Antibody Fv variants against an ArsR family transcriptional regulator

A helical arginine on the target, an ArsR family transcriptional regulator from Hyphomicrobiales, meets both chains of the starting antibody Fv. Around it lie an aspartate and loops bearing leucine, valine and proline. The structures and effects on binding described here are a prediction model's estimates, presumably reasonable but not measured.

Target sequence: MSFASRLEEEARLVILRVLAEQPDLRVNSSMLRDELDALWGINRTRDWLHVQLGWLAEMGAITVQDVATVKIATLTARGLDHVERRIVLPGVKRPSPPEA

Starting Fv: VH: EVQLVESGGGLVQPGGSLRLSCAASGFTFSTAYMNWVRQAPGKGLEWVGEIASNKRVTTTHYAESVKGRFTISRDDSKNSLYLQMNSLKTEDTAVYYCARHDFYKDSDDNYHGGFDPWGQGTTVTVSS VL: DIVMTQTPLSLSVTPGQPASISCKSSQSLVASDGYTFLNWVLQKPGQSPQRLIYEASTRASGVPDRFSGSGSGTDFTLKISRVEAEDVGVYYCMQDILFKTFGQGTKLEIK

Co-folded model of the target and the binder:
Amino acid sequence: MSFASRLEEEARLVILRVLAEQPDLRVNSSMLRDELDALWGINRTRDWLHVQLGWLAEMGAITVQDVATVKIATLTARGLDHVERRIVLPGVKRPSPPEA
Amino acid sequence: EVQLVESGGGLVQPGGSLRLSCAASGFTFSTAYMNWVRQAPGKGLEWVGEIASNKRVTTTHYAESVKGRFTISRDDSKNSLYLQMNSLKTEDTAVYYCARHDFYKDSDDNYHGGFDPWGQGTTVTVSS
Amino acid sequence: DIVMTQTPLSLSVTPGQPASISCKSSQSLVASDGYTFLNWVLQKPGQSPQRLIYEASTRASGVPDRFSGSGSGTDFTLKISRVEAEDVGVYYCMQDILFKTFGQGTKLEIK
Repeated sequence: MSFASRLEEEARLVILRVLAEQPDLRVNSSMLRDELDALWGINRTRDWLHVQLGWLAEMGAITVQDVATVKIATLTARGLDHVERRIVLPGVKRPSPPEA
Repeated sequence: EVQLVESGGGLVQPGGSLRLSCAASGFTFSTAYMNWVRQAPGKGLEWVGEIASNKRVTTTHYAESVKGRFTISRDDSKNSLYLQMNSLKTEDTAVYYCARHDFYKDSDDNYHGGFDPWGQGTTVTVSS
Repeated sequence: DIVMTQTPLSLSVTPGQPASISCKSSQSLVASDGYTFLNWVLQKPGQSPQRLIYEASTRASGVPDRFSGSGSGTDFTLKISRVEAEDVGVYYCMQDILFKTFGQGTKLEIK
């Protein structure tokens, strides 16, 4: 697996984690991009992020609503179950077990 | 014993509606991923849809052939899965099975997968 | 949709002889951690489907060890080392990622 593919898989996990931390399980793509950069060191364009959101939607991990020039991402049951290690989604990095 | 029992099949005219039920026992239903699968006479298996649920969110997915006409729902207090079929067509004639997507990681860190159990099936005939 | 293609569609076997069924998916079924979303399902005559093999090669509880699954990526095989009369039925491969899809089925008969 290439480094670029590993970066995408890690970014997808981070996206799901950020969504899971929200009370309503949703974030707009501008805020999500800022969060990825500020707290996770993933500094990519909004267009790149929109591609990742599209991929996650195709896998059923999130739903996406288009609002003007941003997207609103909402976590699904399947996406949350991946974050909580109940299932495995292909193409998304598996979350680490909780620290002892 | 882990078990699924379908009911509610019957004869219905094209354009009609029918509601199928699936009663579950022997496992924790409220966090189970439940599926409907159908089999037209003399044909293979065709996935119809899935309802995924946990304590926080419920999500459904459907095969394109039934999207907009069929609705999967569940009642966790009754351990029951439902399939509401509207705008029925003759090509919806099939035996309908419910099945649990038995996908999880157990306490020994081993994966379980595939569909288990399957119900016995209930027959839907759409005919004028 | 992920297309699952089985070969052969029909198989007639003398009891005690081996059988082999191939399944090909239109895209990889392997997750980033190595989990493989490939399953084999058996439907015996007059019965509902039953789980046979999951994760490409793991036999479900109660399945005899004469059944084995193998393969990776997009190419998978189910083998029966010595076919018995009770093995008659239709064998389906199935992928279970999100939008589940089945192969066409392979009907196994005894000569």

Antibody residues carry the prefix H: or L: for the heavy or light chain, and target residues have none. Numbering is sequential along each chain. Each variant is made from and compared with the reference, the best design so far, which is initially the starting Fv.

H:V57W replaces a CDR-H2 valine that rests against L25 and A77. The variant ranks far lower. It cannot be placed reliably on the target, perhaps because an indole is too large for the space the valine fills.

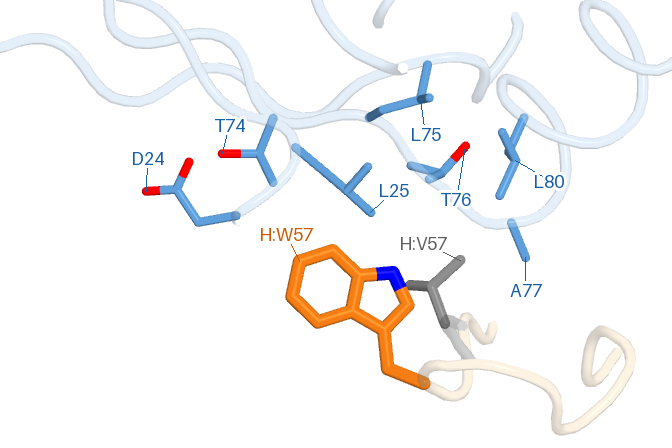
H:V57W near L25, T76 and A77, with the old side chain gray, the new one orange and target residues blue. Only one of the repeated predictions is pictured each time, with dashes for its possible hydrogen bonds; a bond that most other predictions lack is treated as absent in the text.

In the same loop, H:T59L changes a threonine that contacts T76 and hydrogen-bonds to the A77 backbone. This is predicted to weaken binding greatly. The pose is uncertain, but leucine's greater bulk and lack of a hydroxyl are plausible causes.

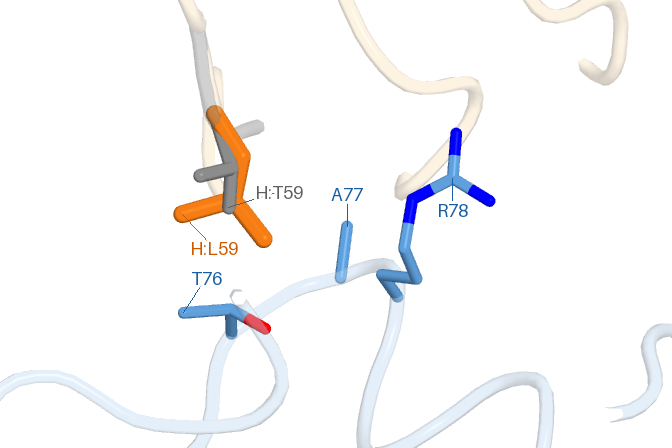
H:T59L beside T76, A77 and R78.

H:S53Y puts tyrosine in place of a CDR-H2 serine that only grazes A77. The variant ranks lower, with no dependable binding geometry. The ring may crowd a loop that lies close to the target.

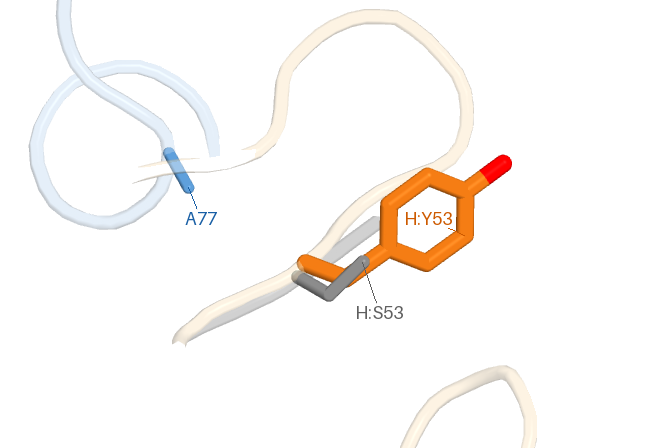
H:S53Y with A77.

H:Y33F + H:N54Q alters residues that both hydrogen-bond to D81. The CDR-H1 tyrosine also lies against R78 and I87, and the CDR-H2 asparagine bonds to the A77 backbone. The modelled interface deteriorates sharply, leaving the pose unresolved. Removing the hydroxyl or extending the amide could disrupt the bonding around D81, but their effects cannot be separated.

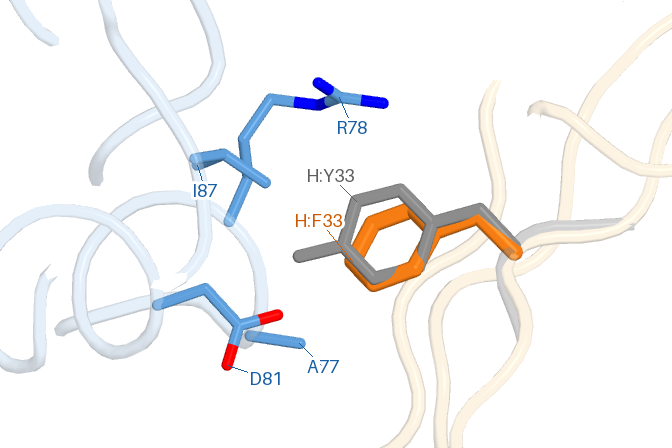
H:Y33F among A77, R78, D81 and I87.

H:R56K + H:S107E changes a CDR-H2 arginine and a CDR-H3 serine. The arginine hydrogen-bonds to the backbone of A20, Q22 and P23 and lies across L25 and L80, whereas the serine has no lasting target contact. The pair is predicted to diminish binding. No reliable pose emerges, although the earlier contacts make the arginine the likelier cause.

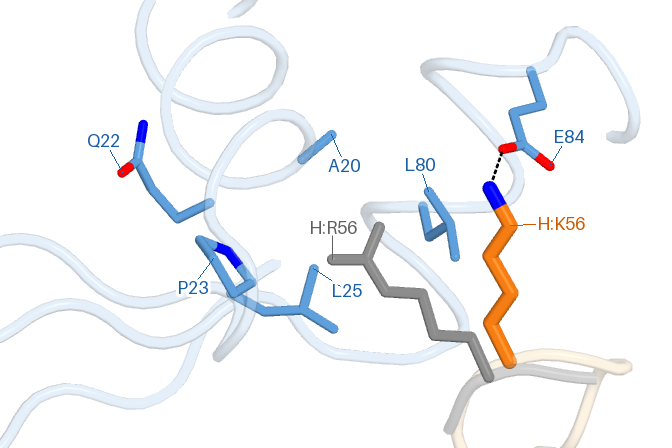
H:R56K near A20, Q22, P23, L25 and L80.

H:R56K alone replaces the same backbone-binding arginine and leaves the serine intact. It ranks lower and lacks a clear pose, so this substitution suffices for a loss. Lysine keeps the charge but probably cannot reproduce the guanidinium's spread of hydrogen bonds.

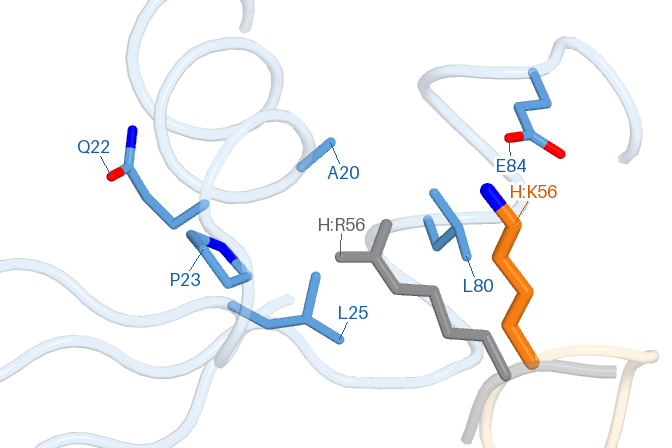
H:R56K with A20, Q22, P23, L25, L80 and E84.

L:D33N neutralizes a CDR-L1 aspartate in marginal contact with V88 and R94. The modelled interface improves, and this variant becomes the reference. The asparagine rests on P90, while H:Y111 gains a hydrogen bond to the V88 backbone. A neutral amide may be easier than a carboxylate to settle beside this nonpolar stretch.

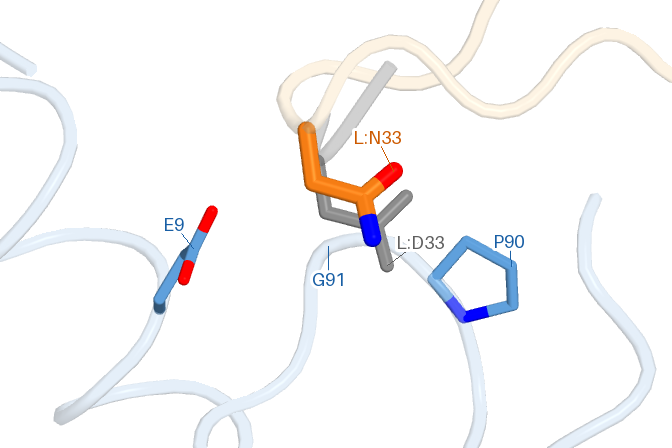
L:D33N near E9, P90 and G91.

H:N110Y replaces a CDR-H3 asparagine that has no persistent contact with the target. The variant ranks lower and is set aside. Tyrosine finds no steady partner either, but H:F103 moves from P90 to I87 and V88, and H:Y111 loses its bond to the V88 backbone. The cost may therefore come indirectly, through rearrangement of the loop.

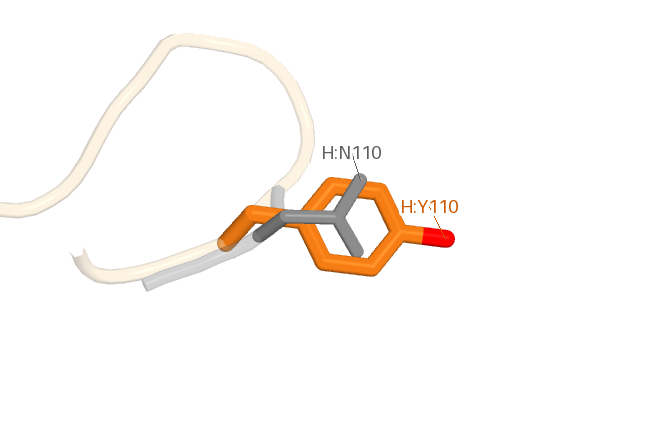
H:N110Y, with no target residue near enough to be drawn.

L:L98K puts lysine in place of a CDR-L3 leucine that touches G60. It is predicted to weaken binding substantially. The lysine forms a salt bridge with E58, but H:F103 leaves P90, H:K105 leaves V88, and the H:Y111 bond to the V88 backbone disappears. In this setting, the new charge pair may not repay the disturbance to CDR-H3.

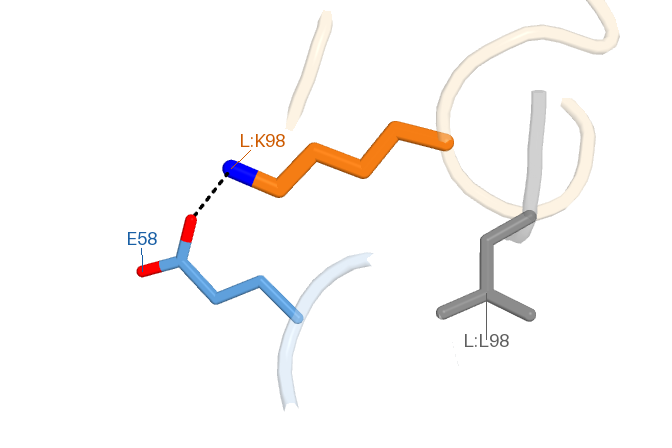
L:L98K with E58.

H:F103M exchanges the CDR-H3 phenylalanine lying on P90 for a flexible side chain. The modelled interface deteriorates. Methionine contacts R78 and I87 instead, and H:Y111 loses its hold on P90 and the V88 backbone. The rigid ring may help organize its neighbours against this target loop.

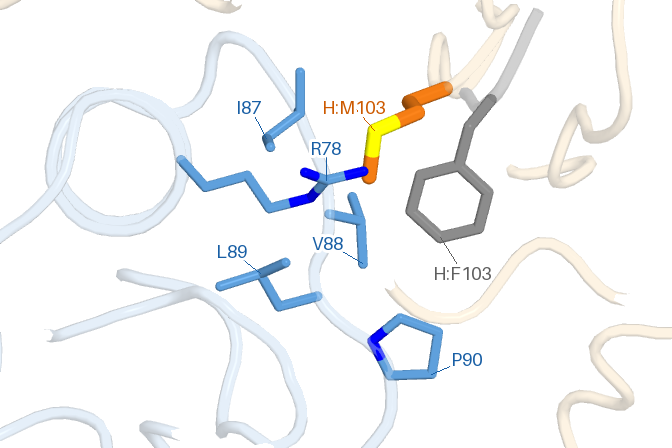
H:F103M among R78, I87, V88 and P90.

H:N110Y + L:A31D changes the unengaged CDR-H3 asparagine together with a CDR-L1 alanine that contacts P90. The combination ranks higher and becomes the reference. The pose shifts: H:Y110 reaches R86, L:D31 stays on P90, L:L98 gains M59, and H:F103 trades P90 for I87. Since H:N110Y alone is unfavorable, L:A31D makes the difference, though it may need the tyrosine to do so. The H:Y111 bond to the V88 backbone is lost here too, so that bond cannot by itself explain the rankings.

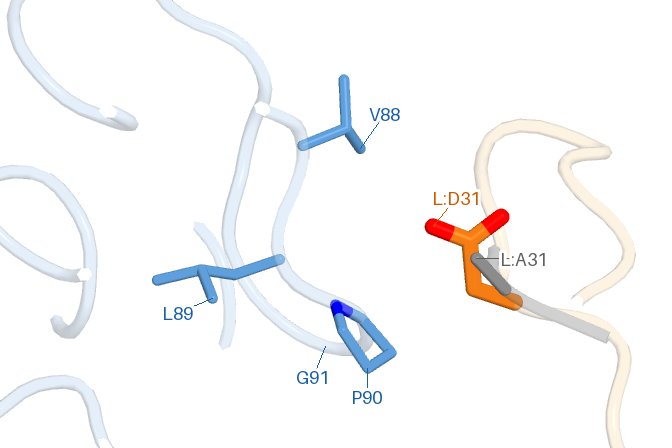
L:A31D beside V88, L89, P90 and G91.

L:L98K is next made in this reference, where the leucine contacts M59, G60 and R78. It is predicted to strengthen binding and is carried forward. Lysine again pairs with E58, but now also lies along M59, which L:F99 reaches as well. Because the salt bridge forms in both backgrounds, the opposite outcomes probably reflect how well each pose accommodates the lysine.

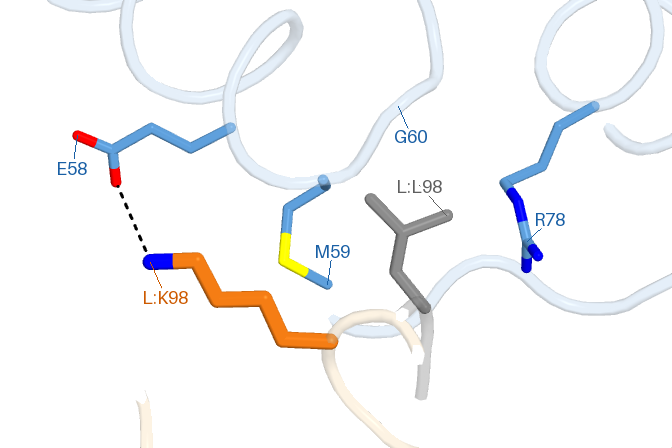
L:L98K near E58, M59, G60 and R78.

H:E50Y + H:D109E + L:N33E spans CDR-H2, CDR-H3 and CDR-L1. H:E50 forms a salt bridge with R78, H:D109 pairs with R85 and R94 while touching V88, and L:N33 lies against R94. The variant ranks far lower. H:Y50 hardly reaches R78, H:E109 keeps only the R94 bridge, and L:E33 stays against R94. Lost charge pairing is a likely cause, though no single substitution can be blamed.

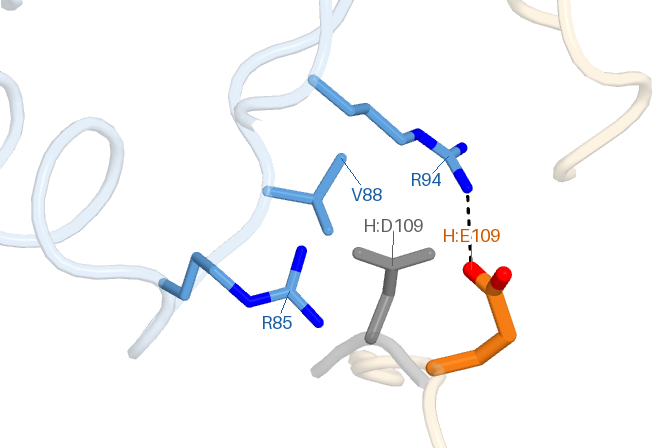
H:D109E with R85, V88 and R94.

H:Y33E + H:R56F + L:S32M replaces the tyrosine bonded to D81, the arginine bonded to the backbone around Q22, and a CDR-L1 serine bonded to E9. Together they are predicted to diminish binding severely, and no trustworthy pose results. Missing hydrogen bonds and a new negative charge near D81 could all contribute.

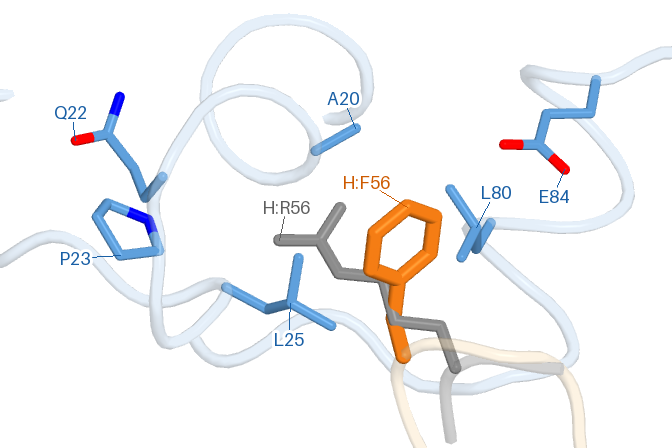
H:R56F near A20, Q22, P23, L25 and L80.

H:H112S + L:I97F + L:K100F alters both CDR3 loops. The histidine hydrogen-bonds to the V88 backbone, the isoleucine touches P90, and the lysine sits near the similarly charged R78. The set is predicted to boost binding and becomes the reference. L:F97 spans M59 and P90, L:F100 only brushes R78, and H:S112 has no lasting contact, while L:F99 gains packing against R78. Broader nonpolar contact and relief of charge repulsion are plausible reasons, but the individual contributions are unknown.

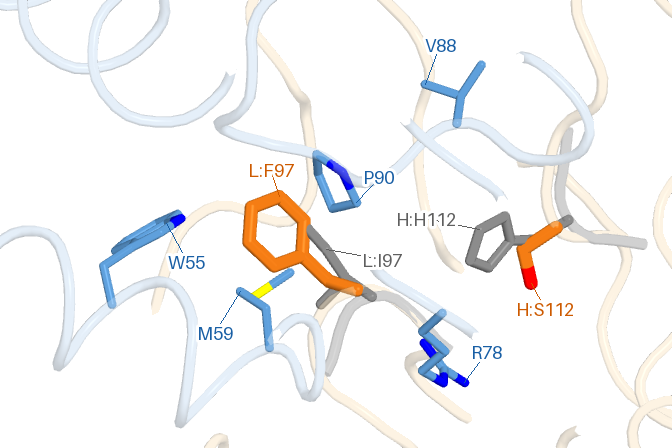
L:I97F and H:H112S with W55, M59, R78, V88 and P90.

L:K98R swaps the lysine that pairs with E58 and lies along M59 for arginine. The ranking is essentially unchanged, and the reference keeps lysine. Arginine makes the same contacts, suggesting that either long, positive side chain suits this pose.

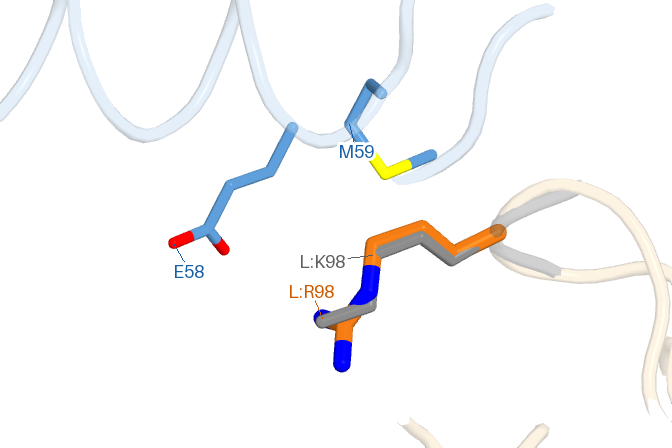
L:K98R beside E58 and M59.

H:R56Y replaces the arginine that contacts L25, L80 and the backbone of A20, Q22 and P23. The modelled interface deteriorates markedly. Tyrosine retains only L25, and H:N54 loses its hydrogen bond to D81, although H:S53 gains one. As with lysine, the likely problem is that the replacement cannot match arginine's bonds to the target backbone.

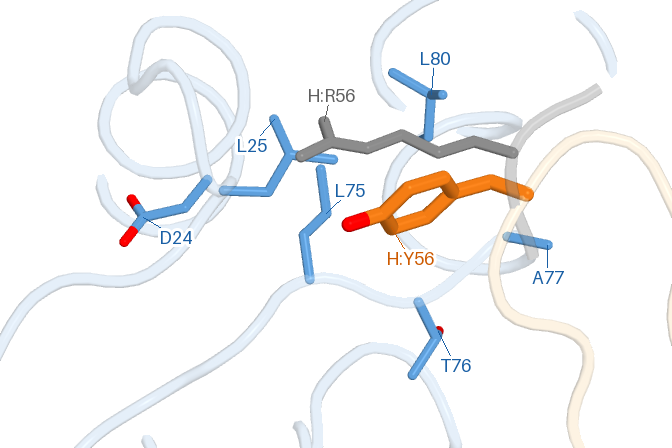
H:R56Y near D24, L25, A77 and L80.

H:A52F enlarges a CDR-H2 alanine in slight contact with A77. The variant ranks lower and is not kept. The ring settles against A77, but H:N54 loses packing on D81 and H:R56 its bond to the P23 backbone. The added bulk probably displaces these neighbours.

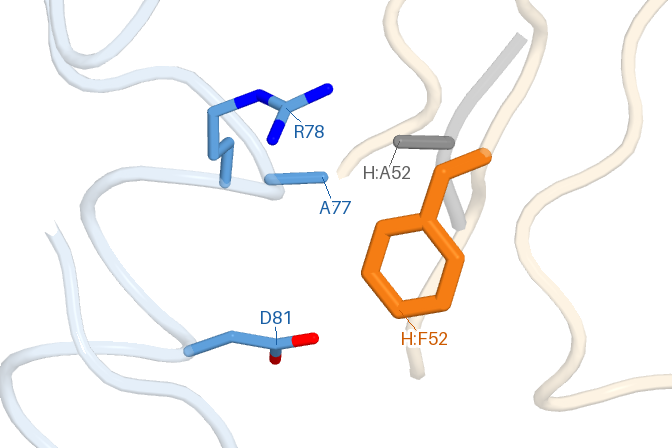
H:A52F with A77, R78 and D81.

The best design overall carries H:N110Y + H:H112S + L:A31D + L:D33N + L:I97F + L:L98K + L:K100F. It ranks far higher than the starting Fv, and its interface is predicted with confidence.

Final Fv: VH: EVQLVESGGGLVQPGGSLRLSCAASGFTFSTAYMNWVRQAPGKGLEWVGEIASNKRVTTTHYAESVKGRFTISRDDSKNSLYLQMNSLKTEDTAVYYCARHDFYKDSDDYYSGGFDPWGQGTTVTVSS VL: DIVMTQTPLSLSVTPGQPASISCKSSQSLVDSNGYTFLNWVLQKPGQSPQRLIYEASTRASGVPDRFSGSGSGTDFTLKISRVEAEDVGVYYCMQDFKFFTFGQGTKLEIK

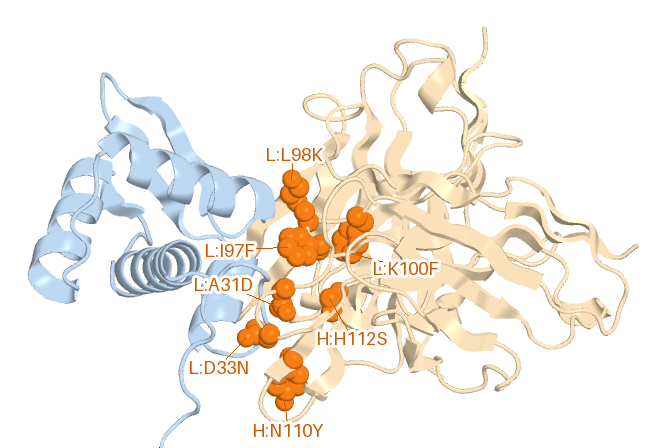
The final complex, with the target pale blue, the binder pale orange and side chains that differ from the start as orange spheres.

The predictions favor a binder that meets A77, R78 and D81 with closely fitted polar groups: tyrosine at H:33 and asparagine at H:54 for D81, threonine at H:59 for the A77 backbone, and glutamate at H:50 for R78. Support for H:33, H:50 and H:54 comes from contacts and combined substitutions. At H:56 they favor arginine, whose bonding to the backbone around Q22 appears to need more than positive charge or bulk. Nearby H:52, H:53 and H:57 are best kept small, avoiding aromatic rings.

Along the target loop from R85 to R94, the favored design places H:F103 on I87, H:Y111 on V88, H:D109 between R85 and R94, and a neutral amide at L:33. It includes H:Y110 in company with L:D31, since the tyrosine alone ranks lower. In CDR-L3, the predictions favor phenylalanine at L:97 across M59 and P90 and no positive charge at L:100 beside R78, features assessed only jointly with H:H112S. Lysine or arginine at L:98 suits E58, but is favored only in the pose where it also lies against M59.